User: The target is a DUF4031 domain-containing protein from Betaproteobacteria.

Target sequence: MTVYVDNARIEWQGKFWCHLVADSLSELHSFAILLGLRRSWFQRNASYPHYDITVECREKALLLGAFAGTRVQIITCAKKMKSELLQEALAQECQLCLFL

Starting minibinder: QFKLKYLVKALRKYMSSEDKVEQIAMNFYFEGMIVAYDAGEEETSDENAQEVLKDLEMNYGVKSEKEAKEIAKKVIEEVKNQ

Here is the predicted structure of the unmutated complex.
Amino acid sequence: MTVYVDNARIEWQGKFWCHLVADSLSELHSFAILLGLRRSWFQRNASYPHYDITVECREKALLLGAFAGTRVQIITCAKKMKSELLQEALAQECQLCLFL
Amino acid sequence: QFKLKYLVKALRKYMSSEDKVEQIAMNFYFEGMIVAYDAGEEETSDENAQEVLKDLEMNYGVKSEKEAKEIAKKVIEEVKNQ
Repeated sequence: MTVYVDNARIEWQGKFWCHLVADSLSELHSFAILLGLRRSWFQRNASYPHYDITVECREKALLLGAFAGTRVQIITCAKKMKSELLQEALAQECQLCLFL
Repeated sequence: QFKLKYLVKALRKYMSSEDKVEQIAMNFYFEGMIVAYDAGEEETSDENAQEVLKDLEMNYGVKSEKEAKEIAKKVIEEVKNQ
């Protein structure tokens, strides 16, 4: 189970932001709860799923066991979670179609 | 690298929902990083930035693809002229 934070520093509303990703959606959401993030902050509708977190929250994440991810690690996680999200959507559609 | 405040300012001209504007702008940087990496580039090209923004606008804004392409082109051009 591995959760990563990147090293982006995107300035917005007087704060600096970076990204939280994981090897799976389950790991991501479990860790987000530990950080005190709300599920509604999950960027499900982005092309690649993630949470946006402040640099201050990034420090907390590292203390709680997240790793500072390399560019490759962040992108690999984002693509794995995108694939997982797409498979969940396809499974839901297949269930609906079984009785039509 | 596109500055977030200019992206938000430009997007507000075409979108009425402030929360959608903020979500598009924040997600633009993350998706742009991945697109640049897949292209073997350090930064997102203008063409790829327009495509990323078009896709995000459709995901959040419920616009036709043609309208989304036109808006994405205008927004990227405005941000570049800042």

Expert: All structures and binding outcomes here are computed predictions, not measurements.

User: Is the binder with D19K+E31D likely to gain or lose affinity?

Expert: Likely to gain a great deal, and it becomes the working design. On binder helix 2, E31 hydrogen-bonds to target S47 and touches Y48. The shorter D31 keeps those contacts, adds target A46 and bonds to the backbone of S47 and Y48. Binder L56 and N59 also gain contacts, while E41 loses one. Position 19 has no steady contact either way, so aspartate's fit to this loop is the plausible cause, though it is not isolated.

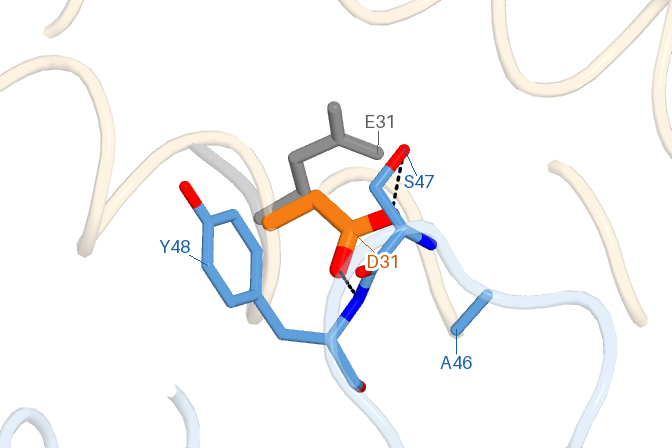
E31D beside target A46, S47 and Y48, with the old side chain gray, the new one orange and target residues blue. Only one of the repeated predictions is pictured each time, with dashes for its possible hydrogen bonds; the text follows the consensus of the predictions, so the two can differ.

User: Would L4V tighten or loosen the grip on the target?

Expert: Tighten it, the prediction says, so V4 joins the working design. Both leucine and the smaller valine rest against target W12 from helix 1, so the contacts do not explain the gain.

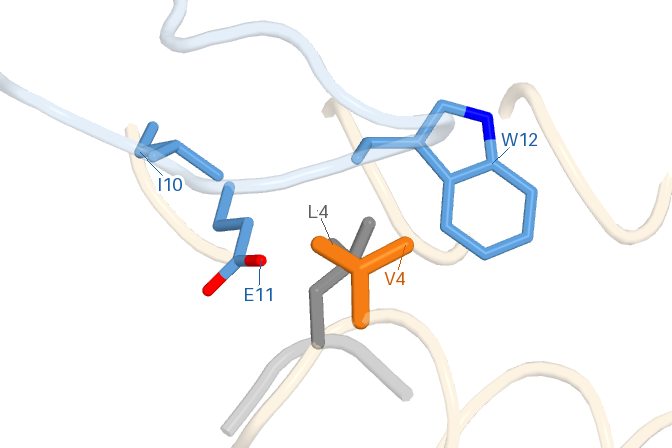
L4V near target I10, E11 and W12.

User: Were the binder to carry E22D+M26I, how would it fare against the working design?

Expert: Likely far worse. On helix 2, E22 leans on target W12, and M26 on W12 and W17. The variant cannot be placed reliably. Both substitutions shorten a side chain's reach, perhaps leaving those tryptophans uncovered.

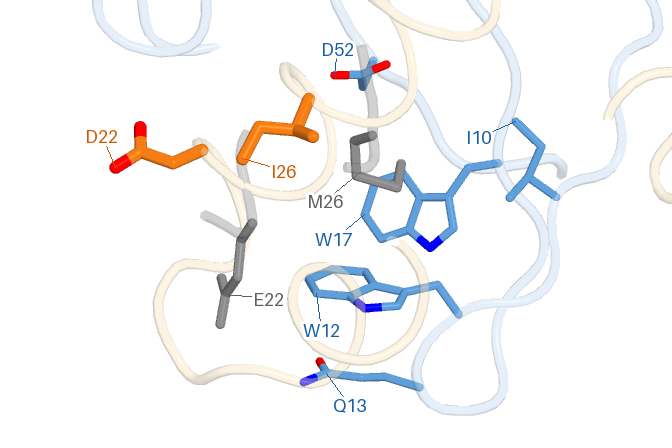
E22D+M26I with target I10, W12, Q13, W17 and D52.

User: Does L56M+Y60Q do anything to binding at all?

Expert: Yes, it sharply weakens predicted binding. From helix 3, L56 touches target A46 and Y60 touches target N45. Neither replacement holds a steady contact, and binder D31 and M33 also lose packing. Helix 3 may brace the binder against this loop.

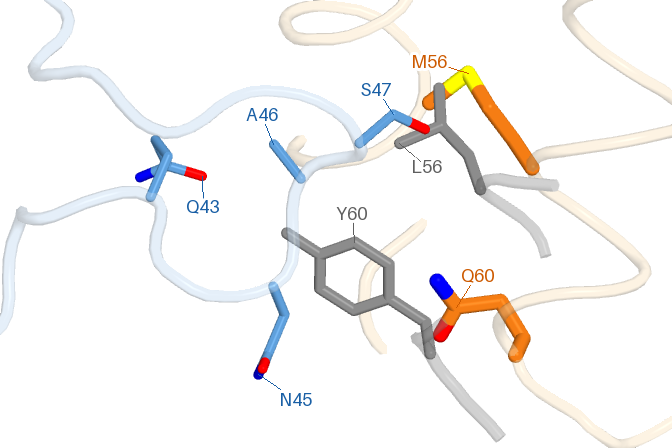
L56M+Y60Q near target Q43, N45, A46 and S47.

User: Is the binder worse after K5W than the working design?

Expert: No, it is predicted to bind about the same, so K5 stays. The lysine only grazes target W12, whereas tryptophan packs against it. Binder E22 gains a hydrogen bond to W12 and F30 loses contact with target V21, with no evident net benefit.

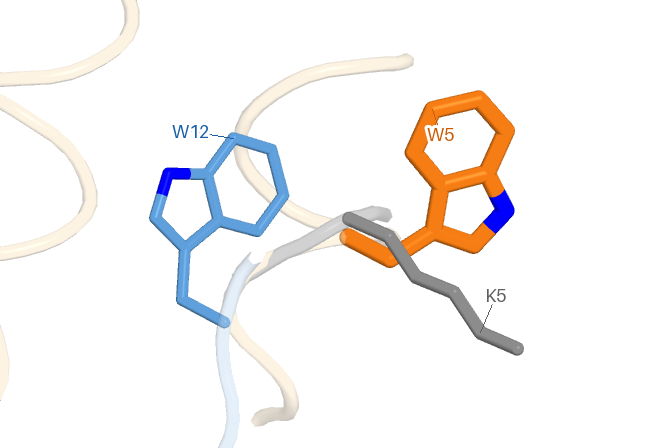
K5W beside target W12.

User: Does F30W+D31E leave affinity intact?

Expert: No, predicted affinity drops steeply. F30 sits in a pocket of target H19, V21, Y48, H50, I74 and A78. W30 keeps these neighbours and adds hydrogen bonds, but binder N27 loses its bonds to target Q43 and H50, and E31 gives up aspartate's backbone bonds. The bigger ring may crowd N27, or glutamate may be too long for the loop.

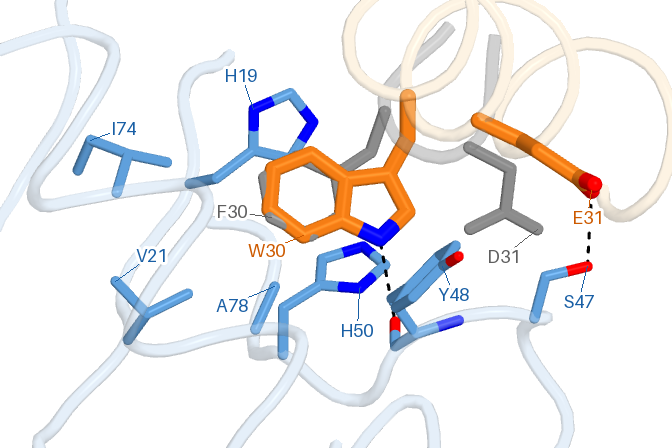
F30W+D31E among target H19, V21, S47, Y48, H50, I74 and A78.

User: Is Y29Q+T44I likely to gain or lose affinity?

Expert: Likely to gain, and both substitutions are carried forward. On helix 2, Q29 lies against target I10 as tyrosine does, so that contact seems not to need a ring. Binder position 44, in a loop, has no lasting target contact before or after. The contacts leave the gain unexplained.

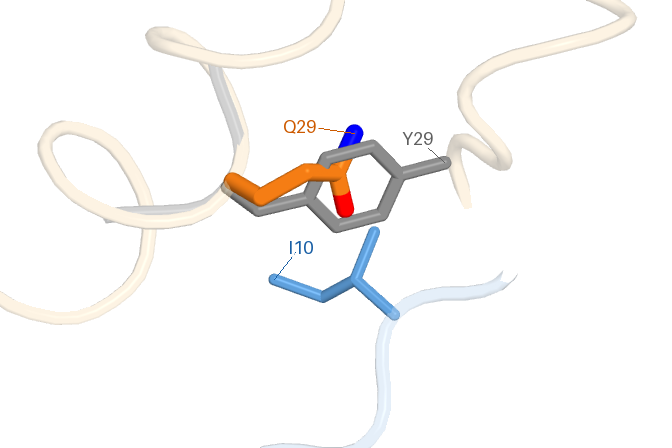
Y29Q beside target I10.

User: Would I34V tighten or loosen the grip?

Expert: Neither, in the prediction, and I34 stays. Valine is one carbon smaller but still reaches target Y48 and I75 from helix 2, which apparently satisfies this hydrophobic patch.

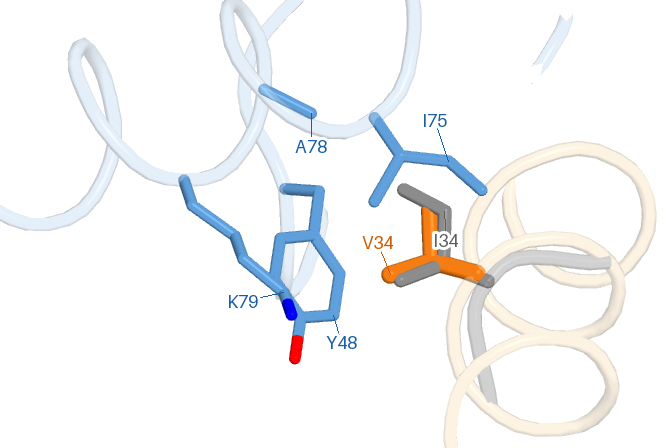
I34V with target Y48, I75, A78 and K79.

User: How would a binder carrying I34L+D38E fare?

Expert: Likely far worse than the working design. L34 keeps target Y48 and I75 and adds I74. E38 retains D38's salt bridge to target K79 and adds packing against I75 and K79. These richer contacts do not account for the loss, and this step cannot assign it to either substitution.

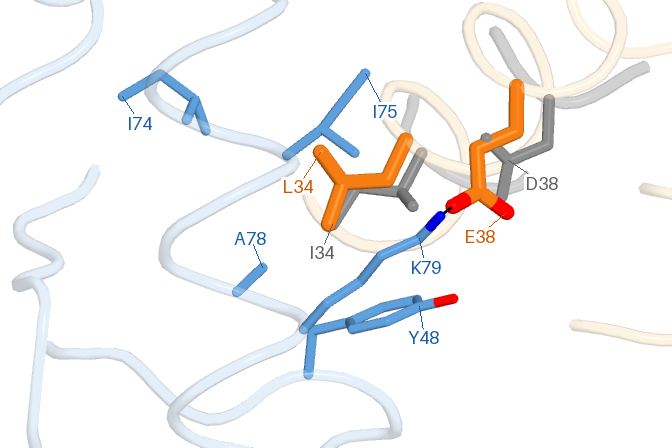
I34L+D38E with target Y48, I74, I75, A78 and K79.

User: Does E22R+N59Y affect binding at all?

Expert: Yes, it is predicted to weaken it. R22 still touches target W12 despite the reversed charge. Y59 trades N59's hydrogen bond to the backbone of target N45 for simple packing, and binder D31 loses contact with target A46. The missing bond may matter, though the charge change could too.

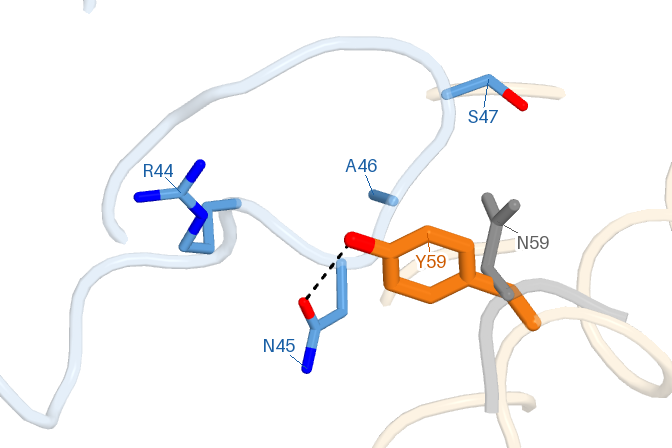
N59Y near target R44, N45, A46 and S47.

User: Is the binder worse after F30L+D38Y?

Expert: Yes, it is expected to bind far worse, and no dependable bound structure emerges. Leucine removes the aromatic ring from the pocket around target H19, Y48 and H50, while tyrosine removes the charge that pairs with target K79. Either loss could be responsible.

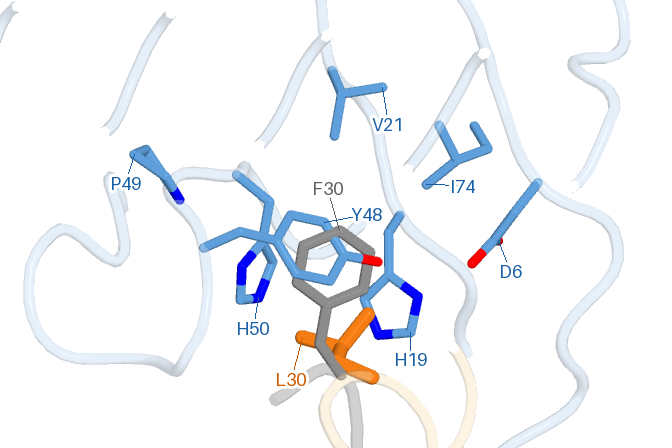
F30L among target D6, H19, V21, Y48, P49, H50 and I74.

User: Does affinity survive V4D+M26L intact?

Expert: No, computed affinity falls a long way. Where V4 packs against target W12, D4 only brushes I10 and E11. L26 keeps target W12 but loses W17, and binder V8 and F30 each shed a contact. A charge probably suits this hydrophobic surface poorly, and leucine may lack methionine's reach.

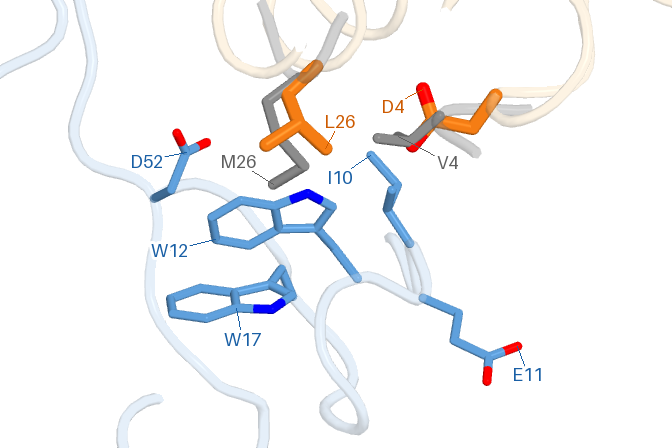
V4D+M26L with target I10, E11, W12, W17 and D52.

User: Should L56W gain or lose affinity?

Expert: It is likely to lose a lot. Leucine sits against target A46, but tryptophan merely skims N45, A46 and S47, and binder N59 loses its bond to the N45 backbone. The ring is probably too bulky for helix 3 to lie close to the loop.

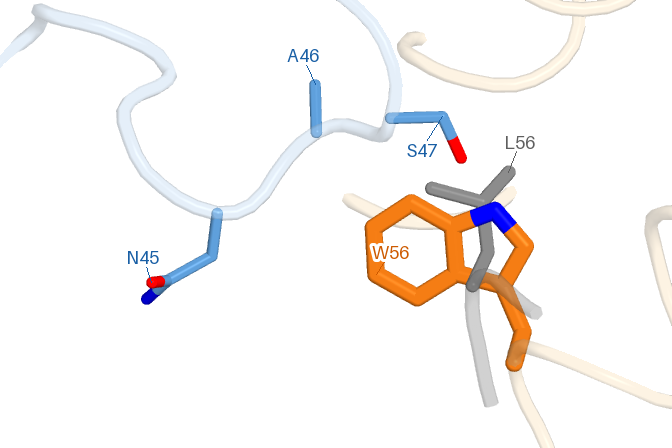
L56W beside target N45, A46 and S47.

User: Would Q23L+N27L tighten or loosen the hold?

Expert: Loosen it greatly, according to the prediction, which finds no convincing placement. On helix 2, Q23 hardly reaches target Q43, but N27 hydrogen-bonds to target Q43 and H50. Leucine's side chain cannot make those bonds, so N27L is the likelier cause, though it is not tested alone.

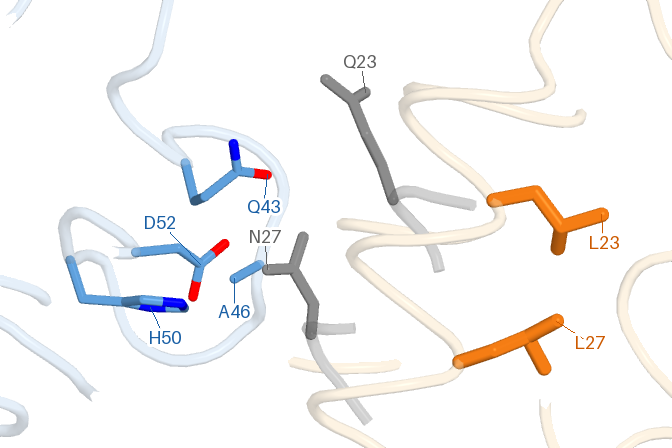
Q23L+N27L laid onto the working design's pose, with target Q43, A46, H50 and D52.

User: Were the binder to carry V8M, how would it compare?

Expert: Likely on par with the working design, which keeps V8. Valine on helix 1 packs against target W12, while methionine makes only glancing contact. Binder M26 picks up target I10, which may compensate.

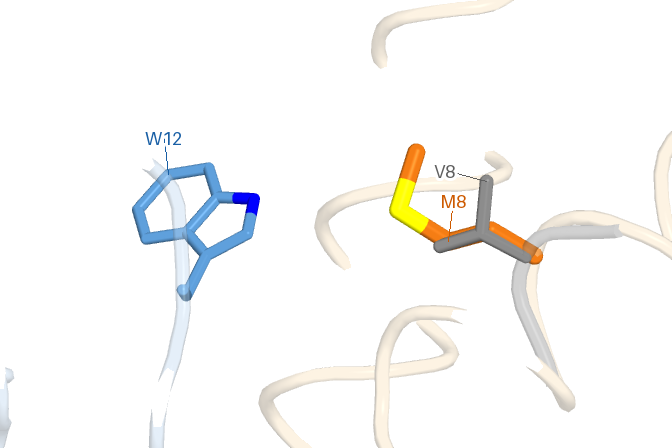
V8M beside target W12.

User: Does D38I+L56S do anything to binding?

Expert: Yes, modelled binding is much weaker, with no trustworthy arrangement of the complex. Isoleucine cannot form D38's salt bridge to target K79, and serine offers little of the nonpolar surface that L56 sets against target A46. Both losses could contribute.

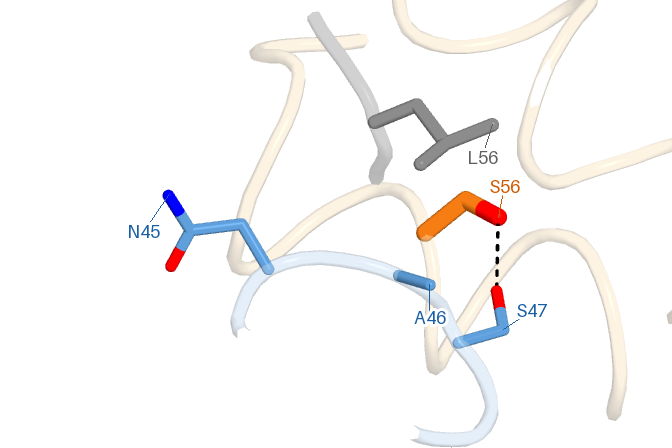
L56S near target N45, A46 and S47.

User: Is V8L+I34M a worse binder than the working design?

Expert: No, predicted binding is about the same, and neither substitution is kept. L8 has only faint contact with target W12, whereas M34 adds target I74 and A78 to Y48 and I75. Binder M33 gains target A8, and Y37 loses target I75. Both positions seem to accept some hydrophobic variation.

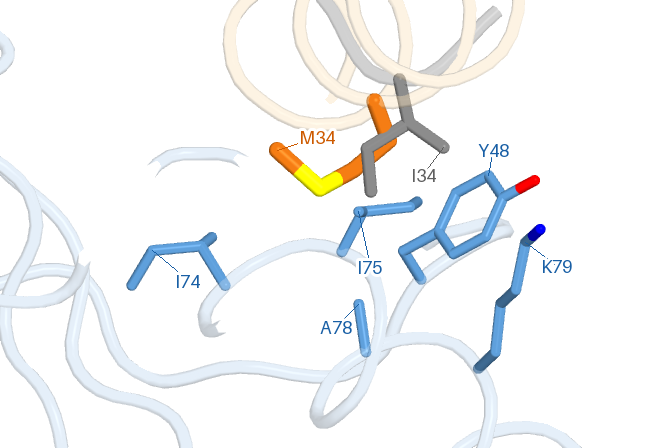
I34M with target Y48, I74, I75, A78 and K79.

User: Does F30Y+D31I leave affinity intact?

Expert: No, expected affinity drops heavily, and the binder's position becomes uncertain. Isoleucine cannot supply D31's hydrogen bonds to target S47 and Y48, and tyrosine brings a hydroxyl that the pocket around binder F30 may not accommodate. Their effects cannot be separated here.

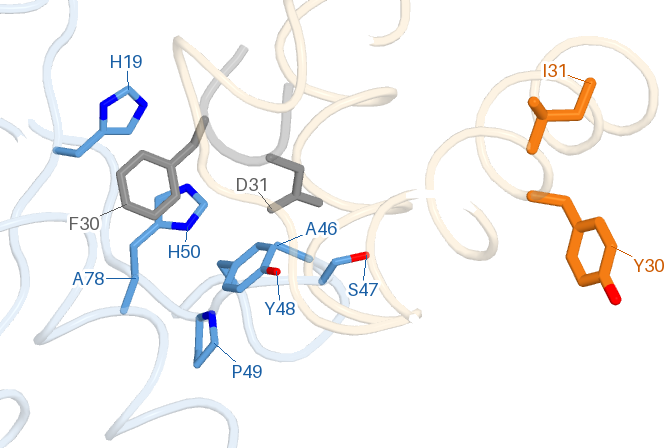
F30Y+D31I laid onto the working design's pose, with target H19, A46, S47, Y48, P49, H50 and A78.

User: Is M33V+Y60Q likely to gain or lose affinity?

Expert: Likely to lose a great deal. M33 on helix 2 touches target R71 and I75, but the binder shifts and V33 meets target I10 and H19 instead. Q60 loses tyrosine's contact with target N45. Binder F30 picks up target I10, W12 and W17, while binder V8, M26 and N27 lose contacts. Both steps containing Y60Q fare badly, which suggests, without proving, that the tyrosine matters.

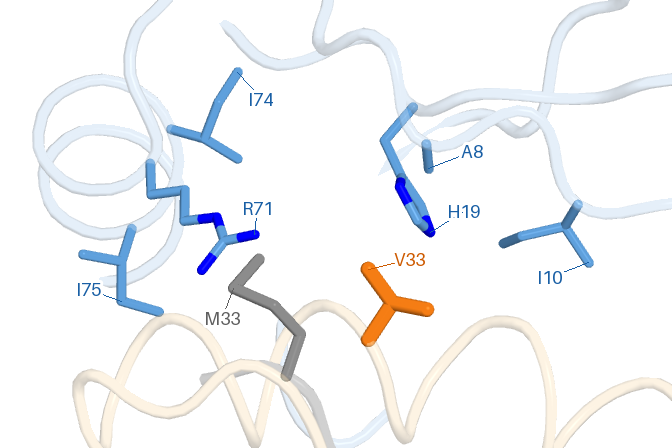
M33V with target A8, I10, H19, R71, I74 and I75.

User: Which design comes out best overall?

Expert: The one carrying L4V+D19K+Y29Q+E31D+T44I. It is predicted to bind far better than the start, with a confidently modelled interface.

Final sequence: QFKVKYLVKALRKYMSSEKKVEQIAMNFQFDGMIVAYDAGEEEISDENAQEVLKDLEMNYGVKSEKEAKEIAKKVIEEVKNQ

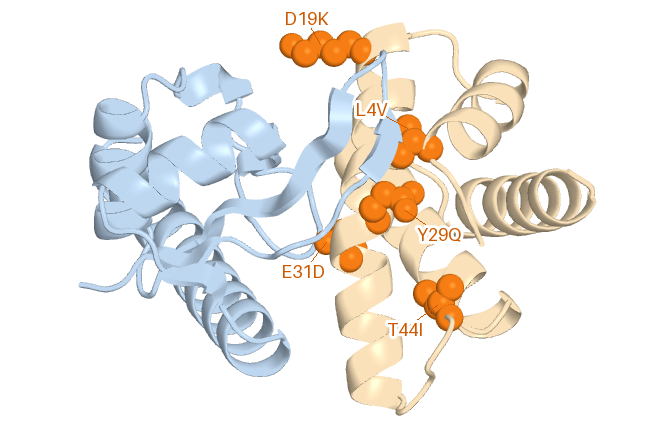
The final complex, with the target pale blue, the binder pale orange and side chains that differ from the start as orange spheres.

User: What does this target want from a binder?

Expert: The predictions favor an interface carried by helix 2: F30 in the pocket around target H19, Y48 and H50, a short acidic D31 bonding to the target's S47 and Y48 backbone, and the N27 amide bonding to target Q43 and H50. Around these, flexible M26 spans target W12 and W17, binder M33, I34 and Y37 cover target I75, and D38 pairs with target K79.

On the flanks, they favor a small hydrophobic V4 against target W12, and L56, N59 and Y60 along target N45 and A46. Binder positions 8 and 34 tolerate some hydrophobic swaps, and position 29 need not be aromatic.

They argue against a bulky ring at binder position 56. With less certainty, because the substitutions come in pairs, they also disfavor a charge at 4, shorter side chains at 26 or 33, hydrophobic replacements for N27, D31 or D38, longer acids at 31 or 38, and replacing F30, N59 or Y60. Extra contacts alone do not ensure better predicted binding.